# An Antibody Fv on a Helical Face of a DUF4332 Protein

The target was a DUF4332 domain-containing protein from Bythopirellula goksoeyrii, and the sequence modelled may be one domain of it.

Target: MVQWTLQSNACDVLSLGPRAAGRLATVGVRTVAELLATKPQAAADGQFSAETVTAWQREAKLLVALPQLPSDAARVLAAIGVGSAEQLLHSTPTQLIAEIESLWRSENAHTWKKVLEKPTVRAVCAWIGIAQQASSSRAA

The binder was an antibody Fv, a heavy variable domain (H:) paired with a light one (L:).

Starting design: VH: QVQLVQSGAEVKKPGESVKVSCKASGYTFTSYSMHWVRQAPGQGLEWMGWIRLYNDKIQYNEKFKGRVTITADKSTSTAYMELSSLRSEDTAVYYCARALQANPYWGQGTTVTVSS VL: DIQMTQSPSSLSASVGDRVTITCKASQNIYRMLAWYQQKPGKAPKLLISSFNTLQSGVPSRFSGSGSGTDFTLTISSLQPEDFATYFCQQHFSARYTFGQGTKVEIK

Predicted starting complex, target first:
């Protein structure tokens, strides 16, 4: 698996496409570190909603805290508002599944269906398990 | 350092309401959920509901159907549980708890006695 | 809602005994199962989450096993401080439920 750092380009780590990456670059945001440091409103710059930038920041925060988390998982979790290992740790599978179902019924559902299989209960349980293991290792 | 301090014991009559407070300190209040769990004398634990402070979502145990209201004041880091239309079987110790499956902290409990 | 059924309701054991407590869920909970210990007059204390993950500060004599619907808490060598009531609790559903409890009495 390719290793990345905070200095890696956000488009190489996150769900950013080339157009989004190019537009973020015009406001000085290229790296994961720069993305995490920016204010969403400033980075949006009329090109994106501030919520879109916030979701990318959640994705980055998850992957920083939980490097074993699949990138698809981080993308879905970020979209439903989960942006920290602590938030994931305290989630239940049925609540996450309900949020994912809502996402798959949203006005953006068509876009999601094109690029991702809807996460299963087993997948969601595995994501929580990754957060649980990370928490236990830090406490030990 | 994490502390959950609950309001004091209550004695109520059937049909009244009770509102229990839970003041949190020692952690970022809005990063966690707050649960309410009760325990009748000599009985097991019964989950009443939770509020997730980071997205304001709430879930109730359907058994309490409209009698329970869970709220929070983020500026004072205080969670509240209000139970209305009290019955004698609502006599219990009521606990607040930060999270139930990882690193939980529990309040000291609030005894609510409902007697005619 | 997911029903959690514990057995036995109570048991008596001597210091040093191996104690097992079982918990059955009414449906698959995908190992999202916690075990709590409660002493008289005290709030419950989390021992284990995700069926077998020991919480910080919990002695290694406590362990969890199981899958699907059937779970077991084991105390490998019972100590005087382990006299308490034990509850299982599922955290698969956002509508949390507890087992009815198992009282462990030290003979």
């Amino acid at each position: 698996m390719v290793q990345w750092t905070l200095q890696s380009n956000a488009c190489d780590v996150l769900s950013l496409g080339p157009r989004a990456a190019g537009r973020l670059a015009t406001v000085g945001v290229r790296t994961v570190a720069e993305l995490l440091a920016t204010k969403p409103q400033a980075a949006a710059d009329g090109q994106f909603s501030a919520e879109t930038v916030t979701a990318w920041q959640r994705e980055a925060k998850l992957l920083v805290a939980l490097p074993q988390l699949p990138s698809d998982a981080a993308r879905v979790l970020a979209a439903i508002g989960v942006g920290s290992a602590e938030q994931l740790l305290h989630s239940t599978p049925t609540q996450l599944i309900a949020e994912i179902e809502s996402l798959w019924r949203s006005e953006n559902a068509h876009t999601w269906k094109k690029v991702l299989e809807k996460p299963t209960v087993r997948a969601v349980c595995a994501w929580i398990g990754i957060a649980q293991q990370a928490s236990s290792s830090r406490a030990a | 350092q994490v502390q959950l301090v609950q309001s004091g014991a209550e004695v109520k009559k059937p049909g009244e309401s009770v509102k229990v407070s839970c003041k949190a300190s020692g952690y970022t209040f809005t990063s966690y959920s707050m649960h309410w769990v009760r325990q009748a004398p000599g009985q097991g634990l019964e989950w009443m509901g939770w509020i997730r402070l980071y997205n304001d979502k709430i879930q109730y145990n359907e058994k309490f159907k409209g009698r329970v209201t869970i709220t929070a004041d983020k500026s004072t880091s205080t969670a509240y549980m209000e139970l209305s239309s009290l019955r004698s079987e609502d006599t219990a110790v009521y606990y607040c708890a930060r999270a139930l499956q990882a690193n939980p902290y529990w309040g000291q409990g609030t005894t609510v006695t409902v007697s005619s | 809602d997911i029903q959690m059924t514990q057995s036995p309701s109570s048991l008596s054991a001597s210091v040093g005994d191996r104690v097992t407590i079982t918990c059955k869920a009414s449906q698959n909970i995908y190992r999202m199962l916690a075990w709590y210990q409660q002493k008289p007059g005290k709030a419950p204390k989390l021992l284990i989450s995700s069926f077998n993950t020991l919480q910080s500060g919990v002695p290694s004599r406590f362990s969890g096993s199981g899958s699907g619907t059937d779970f077991t808490l084991t105390i490998s060598s019972l100590q005087p401080e382990d006299f308490a009531t034990y509850f299982c609790q599922q955290h698969f559903s956002a509508r949390y439920t507890f087992g009815q409890g198992t009282k462990v009495e030290i003979k």

Binder residues are numbered sequentially along each chain; residues without a prefix belong to the target. Structures and binding effects alike are computed estimates, and only experiments could confirm them.

In the starting model the heavy chain covered the target around Glu86 to Glu99. H:Tyr32 packed on Glu86 and His90, H:Tyr54 on Gln87, and H:Arg52 and H:Lys57 reached Gln95 and Glu99. The light chain set L:Tyr30, L:Met32 and L:Phe92 against a patch including Pro93, Val121 and Cys125, while the backbone of L:Ala94 hydrogen-bonded to Thr92 and Thr94.

## 1. L:H91T/L:A94N

Both mutations fell in CDR-L3. In the parent sequence, L:His91 made only slight contact with Thr92 and Pro93, and L:Ala94 held Thr92 and Thr94 through its backbone. The predicted effect was negative, so neither mutation was kept. L:Asn94 retained the backbone hydrogen bonds and added packing on Thr92, while L:Thr91 touched the target as lightly as histidine had. The contacts do not explain the loss.

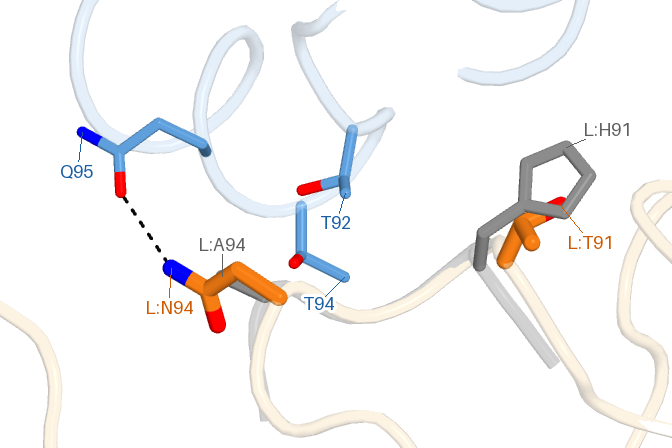
Close-up of L:A94N and L:H91T, with the old side chains gray, the new ones orange, and target residues Thr92, Thr94 and Gln95 blue. These views use one predicted model apiece and draw its polar contacts as dashes; the discussion ignores those that don't recur across predictions.

## 2. H:A99Q/L:Y30D

H:Ala99, in CDR-H3, packed on His90; L:Tyr30, in CDR-L1, packed on Val121 and Cys125. The pair was predicted to be tolerated, with affinity essentially unchanged, and the parent sequence stayed in place. H:Gln99 still packed on His90. L:Asp30 kept Cys125 but gave up Val121, as might be expected of a smaller, charged side chain, and H:Tyr32 lost its hydrogen bond to Glu86.

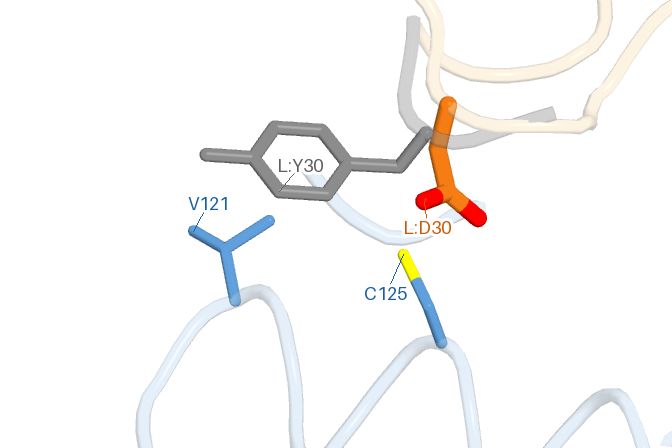
Close-up of L:Y30D beside target residues Val121 and Cys125.

## 3. H:R52Q/H:K57M/L:S56M

H:Arg52 hydrogen-bonded to Gln95 and H:Lys57 formed a salt bridge with Glu99, both from CDR-H2. L:Ser56, in CDR-L2, only grazed Ala139. This variant was expected to reduce affinity severely, and all three mutations were dropped. Its binding pose could not be modelled reliably, so there are no new contacts to read. One plausible contributor is that two positive charges were removed near the acidic Glu99.

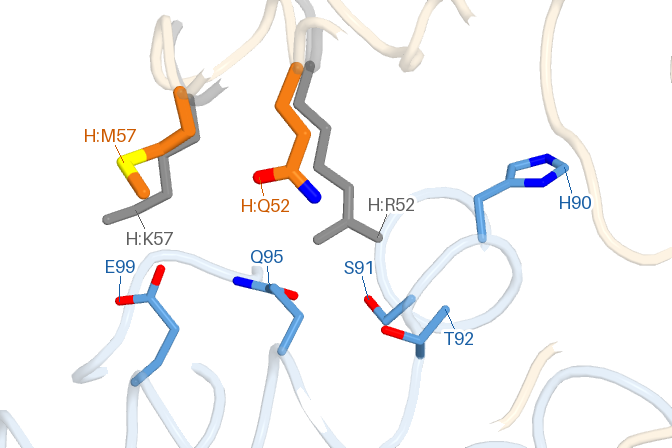
Close-up of H:R52Q and H:K57M, with the variant laid onto the earlier design's pose, near target residues His90, Ser91, Thr92, Gln95 and Glu99.

## 4. H:Y54I/H:N103W/L:A94V

H:Tyr54 packed on Gln87, H:Asn103 lay at the margin near Leu89 and Ser135, and L:Ala94 made its backbone hydrogen bonds to Thr92 and Thr94. Together the replacements were predicted to be highly damaging, and the parent sequence was unchanged. Again the model gave no dependable placement on the target. Isoleucine lacks tyrosine's aromatic ring, which may have mattered, but the three effects cannot be separated.

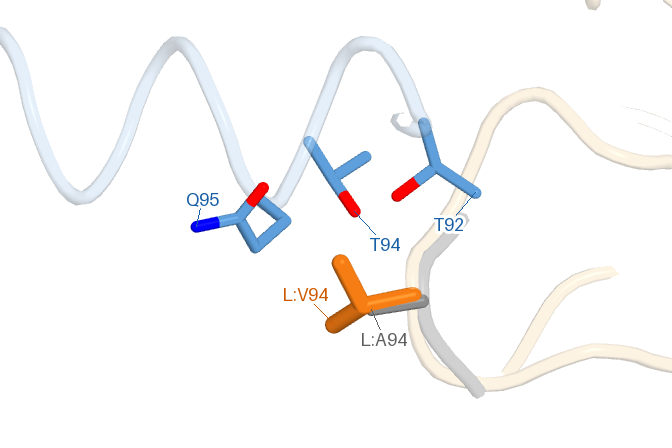
Close-up of L:A94V, with the variant laid onto the earlier design's pose, near target residues Thr92, Thr94 and Gln95.

## 5. L:Y30F/L:F92W/L:S93D

L:Tyr30 packed on Val121 and Cys125. L:Phe92 covered Pro93, Thr94, Val121 and Cys125 and paired with Thr94 backbone to backbone, while L:Ser93 made only light contact with Thr92 and Thr94. Predicted affinity held roughly level, and none of the mutations was carried forward. L:Trp92 kept most of its packing and the backbone pairing, probably because one large aromatic had replaced another. L:Asp93 gained a hydrogen bond to Thr94, but L:Phe30 and L:Trp92 no longer packed on Cys125, and L:Met32 lost Ile128.

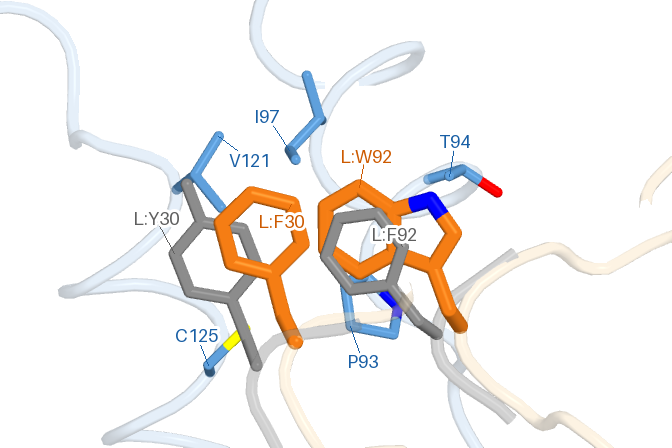
Close-up of L:F92W and L:Y30F with target residues Pro93, Thr94, Ile97, Val121 and Cys125.

## 6. H:R52T/H:Y54N/L:H91V

Here H:Arg52, with its hydrogen bond to Gln95, and H:Tyr54, packed on Gln87, were both shortened, and the peripheral L:His91 became valine. A predicted loss followed, and the parent sequence was retained. H:Thr52 had no lasting contact with the target and H:Asn54 only skimmed Gln87, consistent with their smaller size. H:Gln101 also lost its hydrogen bond to the Ser91 backbone. L:Val91 remained peripheral.

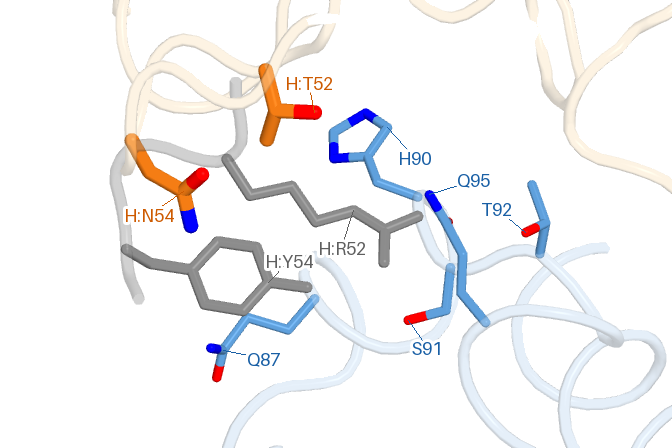
Close-up of H:R52T and H:Y54N near target residues Gln87, His90, Ser91, Thr92 and Gln95.

## 7. H:N55T/L:Y30F

H:Asn55, in CDR-H2, had no consistent contact with the target; L:Tyr30 packed on Val121 and Cys125. This variant was expected to enhance affinity, and both mutations entered the parent sequence. H:Thr55 now packed on Gly81, and L:Phe30 kept both of tyrosine's contacts, plausibly because the aromatic ring was preserved. H:Arg52 gained a salt bridge with Glu99 and the backbone of H:Ser31 a hydrogen bond to Gln87, though H:Tyr32 lost its own to Glu86. The gain belongs to the pair, not to either mutation alone.

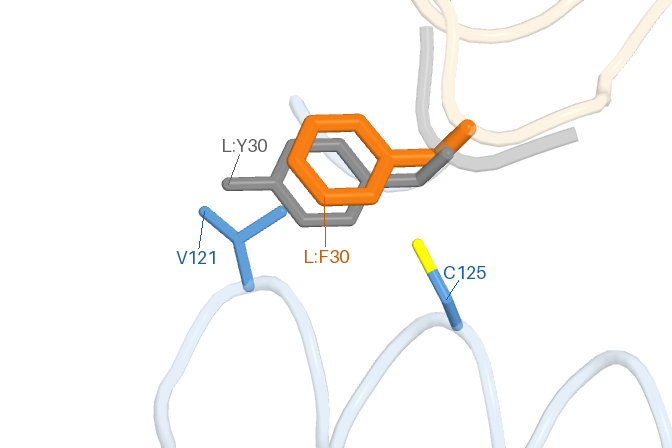
Close-up of L:Y30F against target residues Val121 and Cys125.

## 8. L:H91Y/L:A94P

Both CDR-L3 positions changed again, L:His91 from its light contact with Thr92 and Pro93, and L:Ala94 from its backbone hydrogen bonds to Thr92 and Thr94. The predicted effect was strongly negative, and neither mutation was adopted. L:Pro94 packed on Thr94 and Gln95 but no longer made those hydrogen bonds, perhaps because proline constrains the backbone. On the heavy chain, H:Ser31 lost Gln87 and H:Thr55 lost Gly81.

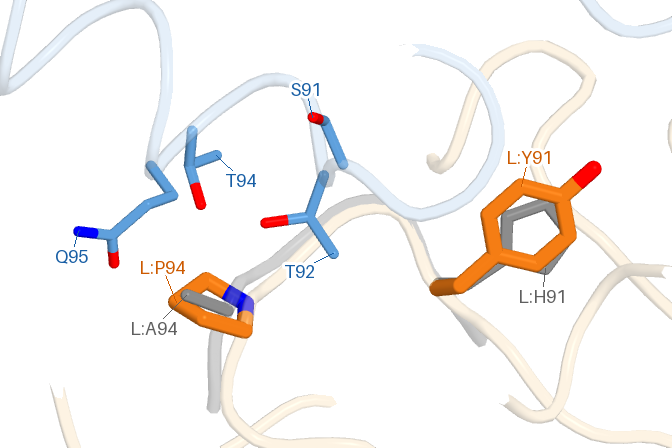
Close-up of L:A94P and L:H91Y with target residues Ser91, Thr92, Thr94 and Gln95.

## 9. H:R52P/H:T55K/L:F30D

In the current parent sequence H:Arg52 packed on Gln95 and bridged to Glu99, H:Thr55 packed on Gly81, and L:Phe30 packed on Val121 and Cys125. Replacing all three was predicted to be tolerated, with no clear change, and the parent sequence stood. H:Pro52 lost its contacts, but H:Lys55 kept Gly81 and formed its own salt bridge with Glu99. That relocated positive charge may have offset the missing arginine. L:Asp30 retained only Cys125.

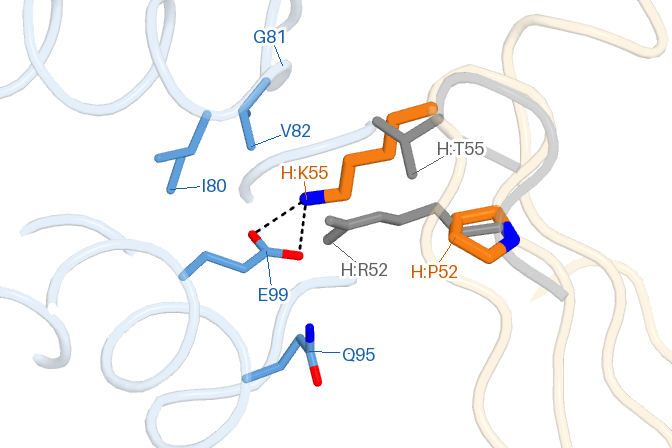
Close-up of H:T55K and H:R52P near target residues Ile80, Gly81, Val82, Gln95 and Glu99.

## 10. H:T55F/H:A102G/L:A94F

H:Thr55 packed on Gly81; H:Ala102, in CDR-H3, packed on Leu89 with a backbone hydrogen bond to His90; L:Ala94 held Thr92 and Thr94. Predicted affinity decreased, and all three mutations were set aside. H:Phe55 still packed on Gly81 and L:Phe94 kept its backbone hydrogen bonds. H:Gly102, however, had only faint contact with Leu89 and His90, as may follow from losing its side chain.

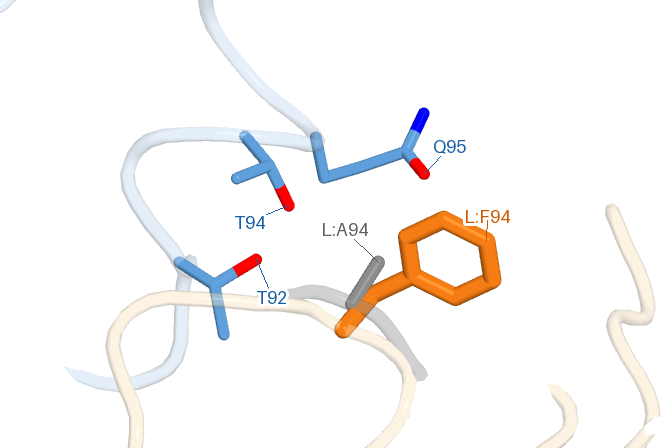
Close-up of L:A94F near target residues Thr92, Thr94 and Gln95.

## 11. H:Y32W/H:R52K/L:F92V

H:Tyr32 packed on Glu86 and His90, H:Arg52 contacted Gln95 and Glu99, and L:Phe92 packed on Pro93, Thr94, Val121 and Cys125. The combination brought a predicted loss and left the parent sequence as it was. H:Trp32 and H:Lys52 reproduced the contacts of the residues they replaced. L:Val92 kept its backbone pairing with Thr94 but packed only on Pro93, so the smaller, non-aromatic side chain is a reasonable suspect.

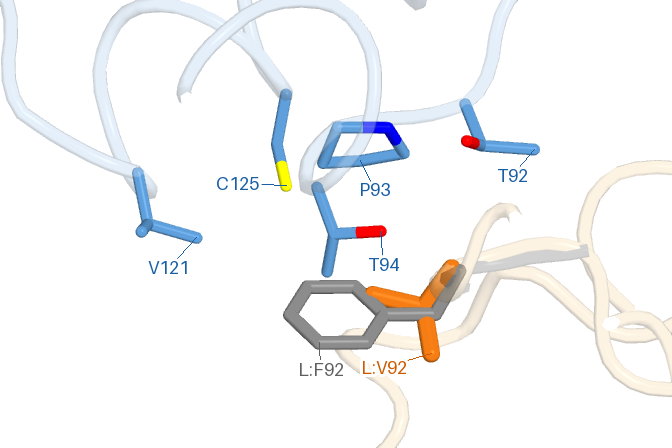
Close-up of L:F92V with target residues Thr92, Pro93, Thr94, Val121 and Cys125.

## 12. H:Y54R/L:S49H

H:Tyr54 packed on Gln87, while L:Ser49, a framework residue, hydrogen-bonded to Gln132. Substituting both was predicted to be severely damaging, and neither change was retained. H:Arg54 traded the packing for a hydrogen bond to the backbone of Gly81, and L:His49 packed on Gln132 instead of hydrogen-bonding. H:Thr55 lost Gly81 and H:Ser31 lost Gln87. The missing aromatic ring at H:54 may have contributed.

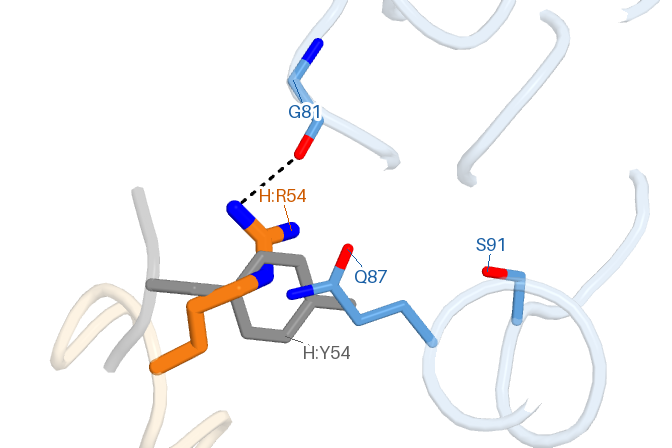
Close-up of H:Y54R near target residues Gly81, Gln87 and Ser91.

## 13. H:S31D/L:M32F/L:T53R

H:Ser31 hydrogen-bonded to Gln87 through its backbone. L:Met32, in CDR-L1, packed on Pro93, Cys125 and Ile128, and L:Thr53, in CDR-L2, lightly touched Gln132 and Ser136. The trio was predicted to be advantageous, and all three mutations joined the parent sequence. H:Asp31 preserved the backbone hydrogen bond, L:Phe32 packed on the same three residues, and L:Arg53 lay loosely against Gln132 and Gln133. L:Phe32 suits a largely nonpolar patch, but these contacts barely differ from before and do not show which mutation helped.

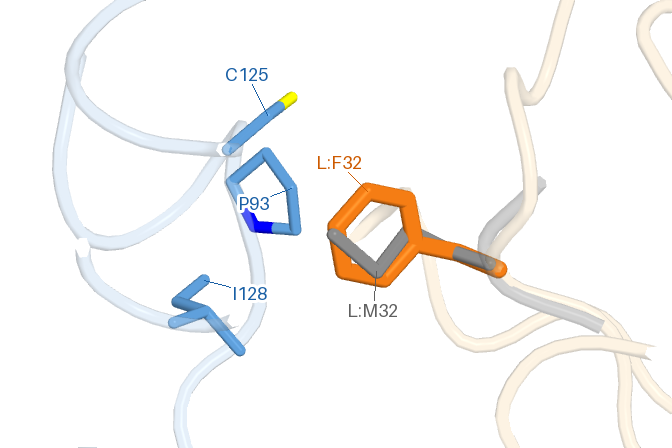
Close-up of L:M32F with target residues Pro93, Cys125 and Ile128.

## 14. H:R52S/H:Y54E

In the updated parent sequence H:Arg52 made only marginal contact with Ser91 and Gln95, while H:Tyr54 still packed on Gln87. A large predicted loss resulted, and the parent sequence was kept. H:Ser52 had no stable contact. H:Glu54 still packed on Gln87, but it offers no aromatic ring, and neighboring contacts disappeared: H:Asp31 with Gln87, H:Thr55 with Gly81, and the packing of H:Gln101 on His90.

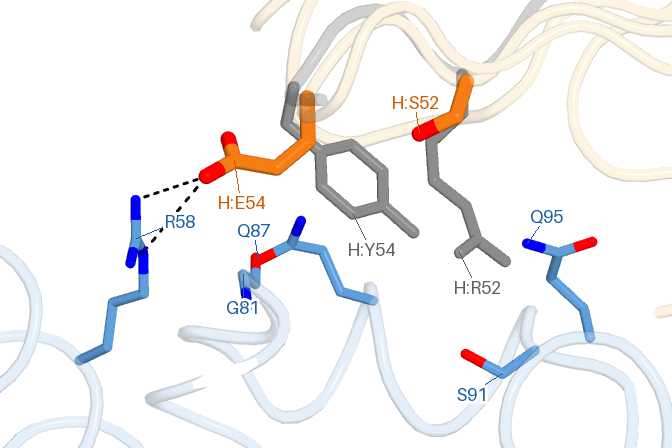
Close-up of H:Y54E and H:R52S near target residues Arg58, Gly81, Gln87, Ser91 and Gln95.

## 15. H:Y54N/L:R31V/L:R53Q

H:Tyr54 packed on Gln87, L:Arg31 had no steady partner on the target, and L:Arg53 brushed Gln132 and Gln133. This variant was expected to reduce affinity sharply, and none of it was carried forward. H:Asn54 hydrogen-bonded to the Gly81 backbone, L:Gln53 hydrogen-bonded to Ser136, and the backbone of H:Thr30 gained Gln87. These polar gains evidently did not compensate in the prediction, perhaps because the tyrosine ring was gone.

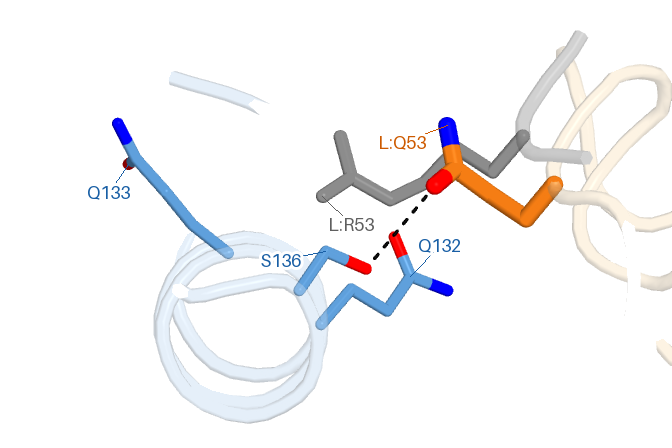
Close-up of L:R53Q near target residues Gln132, Gln133 and Ser136.

## 16. H:D31H/H:A102N/L:L54N

H:Asp31 held Gln87 through its backbone, H:Ala102 packed on Leu89 and hydrogen-bonded to His90 through its backbone, and L:Leu54 grazed Ser137. The predicted effect was negative, and the parent sequence remained unchanged. H:His31 and H:Asn102 kept those contacts, and H:Asn102 added a hydrogen bond to Ser135. Only the slight L:54 contact vanished, which hardly accounts for the result.

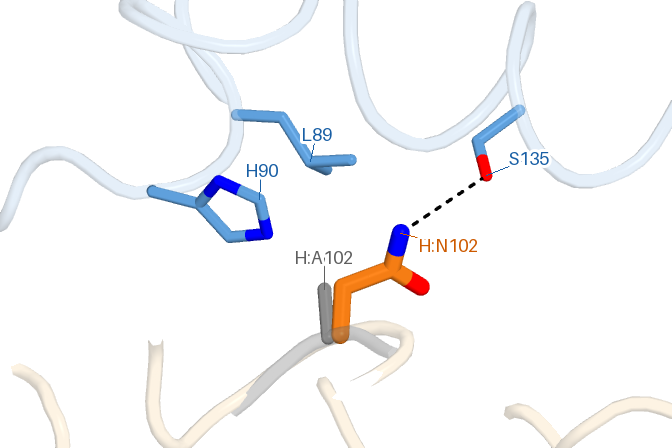
Close-up of H:A102N with target residues Leu89, His90 and Ser135.

## The final design

The best design was the parent sequence established by H:S31D/L:M32F/L:T53R, which also carried H:N55T and L:Y30F. Its predicted affinity was much higher than that of the starting design, and its interface was modelled with confidence.

Final design: VH: QVQLVQSGAEVKKPGESVKVSCKASGYTFTDYSMHWVRQAPGQGLEWMGWIRLYTDKIQYNEKFKGRVTITADKSTSTAYMELSSLRSEDTAVYYCARALQANPYWGQGTTVTVSS VL: DIQMTQSPSSLSASVGDRVTITCKASQNIFRFLAWYQQKPGKAPKLLISSFNRLQSGVPSRFSGSGSGTDFTLTISSLQPEDFATYFCQQHFSARYTFGQGTKVEIK

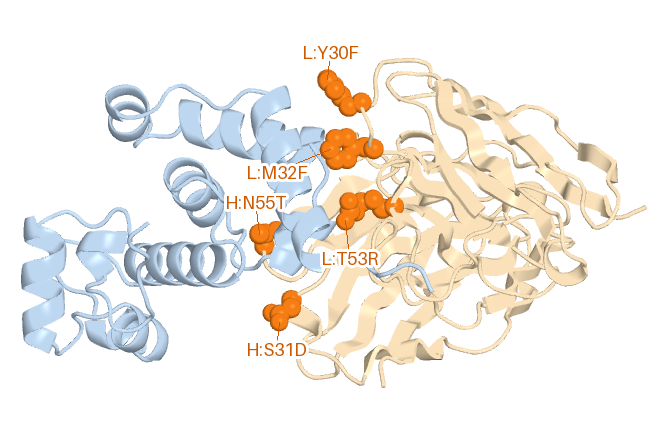
The whole final complex, with the target pale blue, the binder pale orange, and side chains that differ from the start shown as orange spheres.

## What this target wants from a binder

The predictions favor an aromatic residue at H:54, packed on Gln87. Every variant that replaced H:Tyr54 was predicted to be worse, whether with isoleucine, asparagine, arginine or glutamate, although other mutations always came along. Nearby, H:Thr55 packed on Gly81 in the final model; lysine there was tolerated in combination, while phenylalanine appeared in a weaker variant. Positive charge facing Glu99 also looks useful, though H:52 was never tested alone.

On the light chain, the predictions favor aromatic side chains at L:32 and L:92 against the patch formed by Pro93, Val121, Cys125 and Ile128. Tryptophan at L:92 was tolerated in combination, whereas valine accompanied a loss. L:30 was more permissive: phenylalanine was part of an improvement, yet aspartate twice appeared in variants with little predicted change.

Small alanines at H:102 and L:94 are the cautious choice, since every variant changing either was predicted to be worse, again never in isolation. At L:94 the backbone hydrogen bonds to Thr92 and Thr94 seem worth protecting, and proline is best avoided. Finally, added hydrogen bonds were a poor guide by themselves: several variants gained them and were still predicted to bind less well.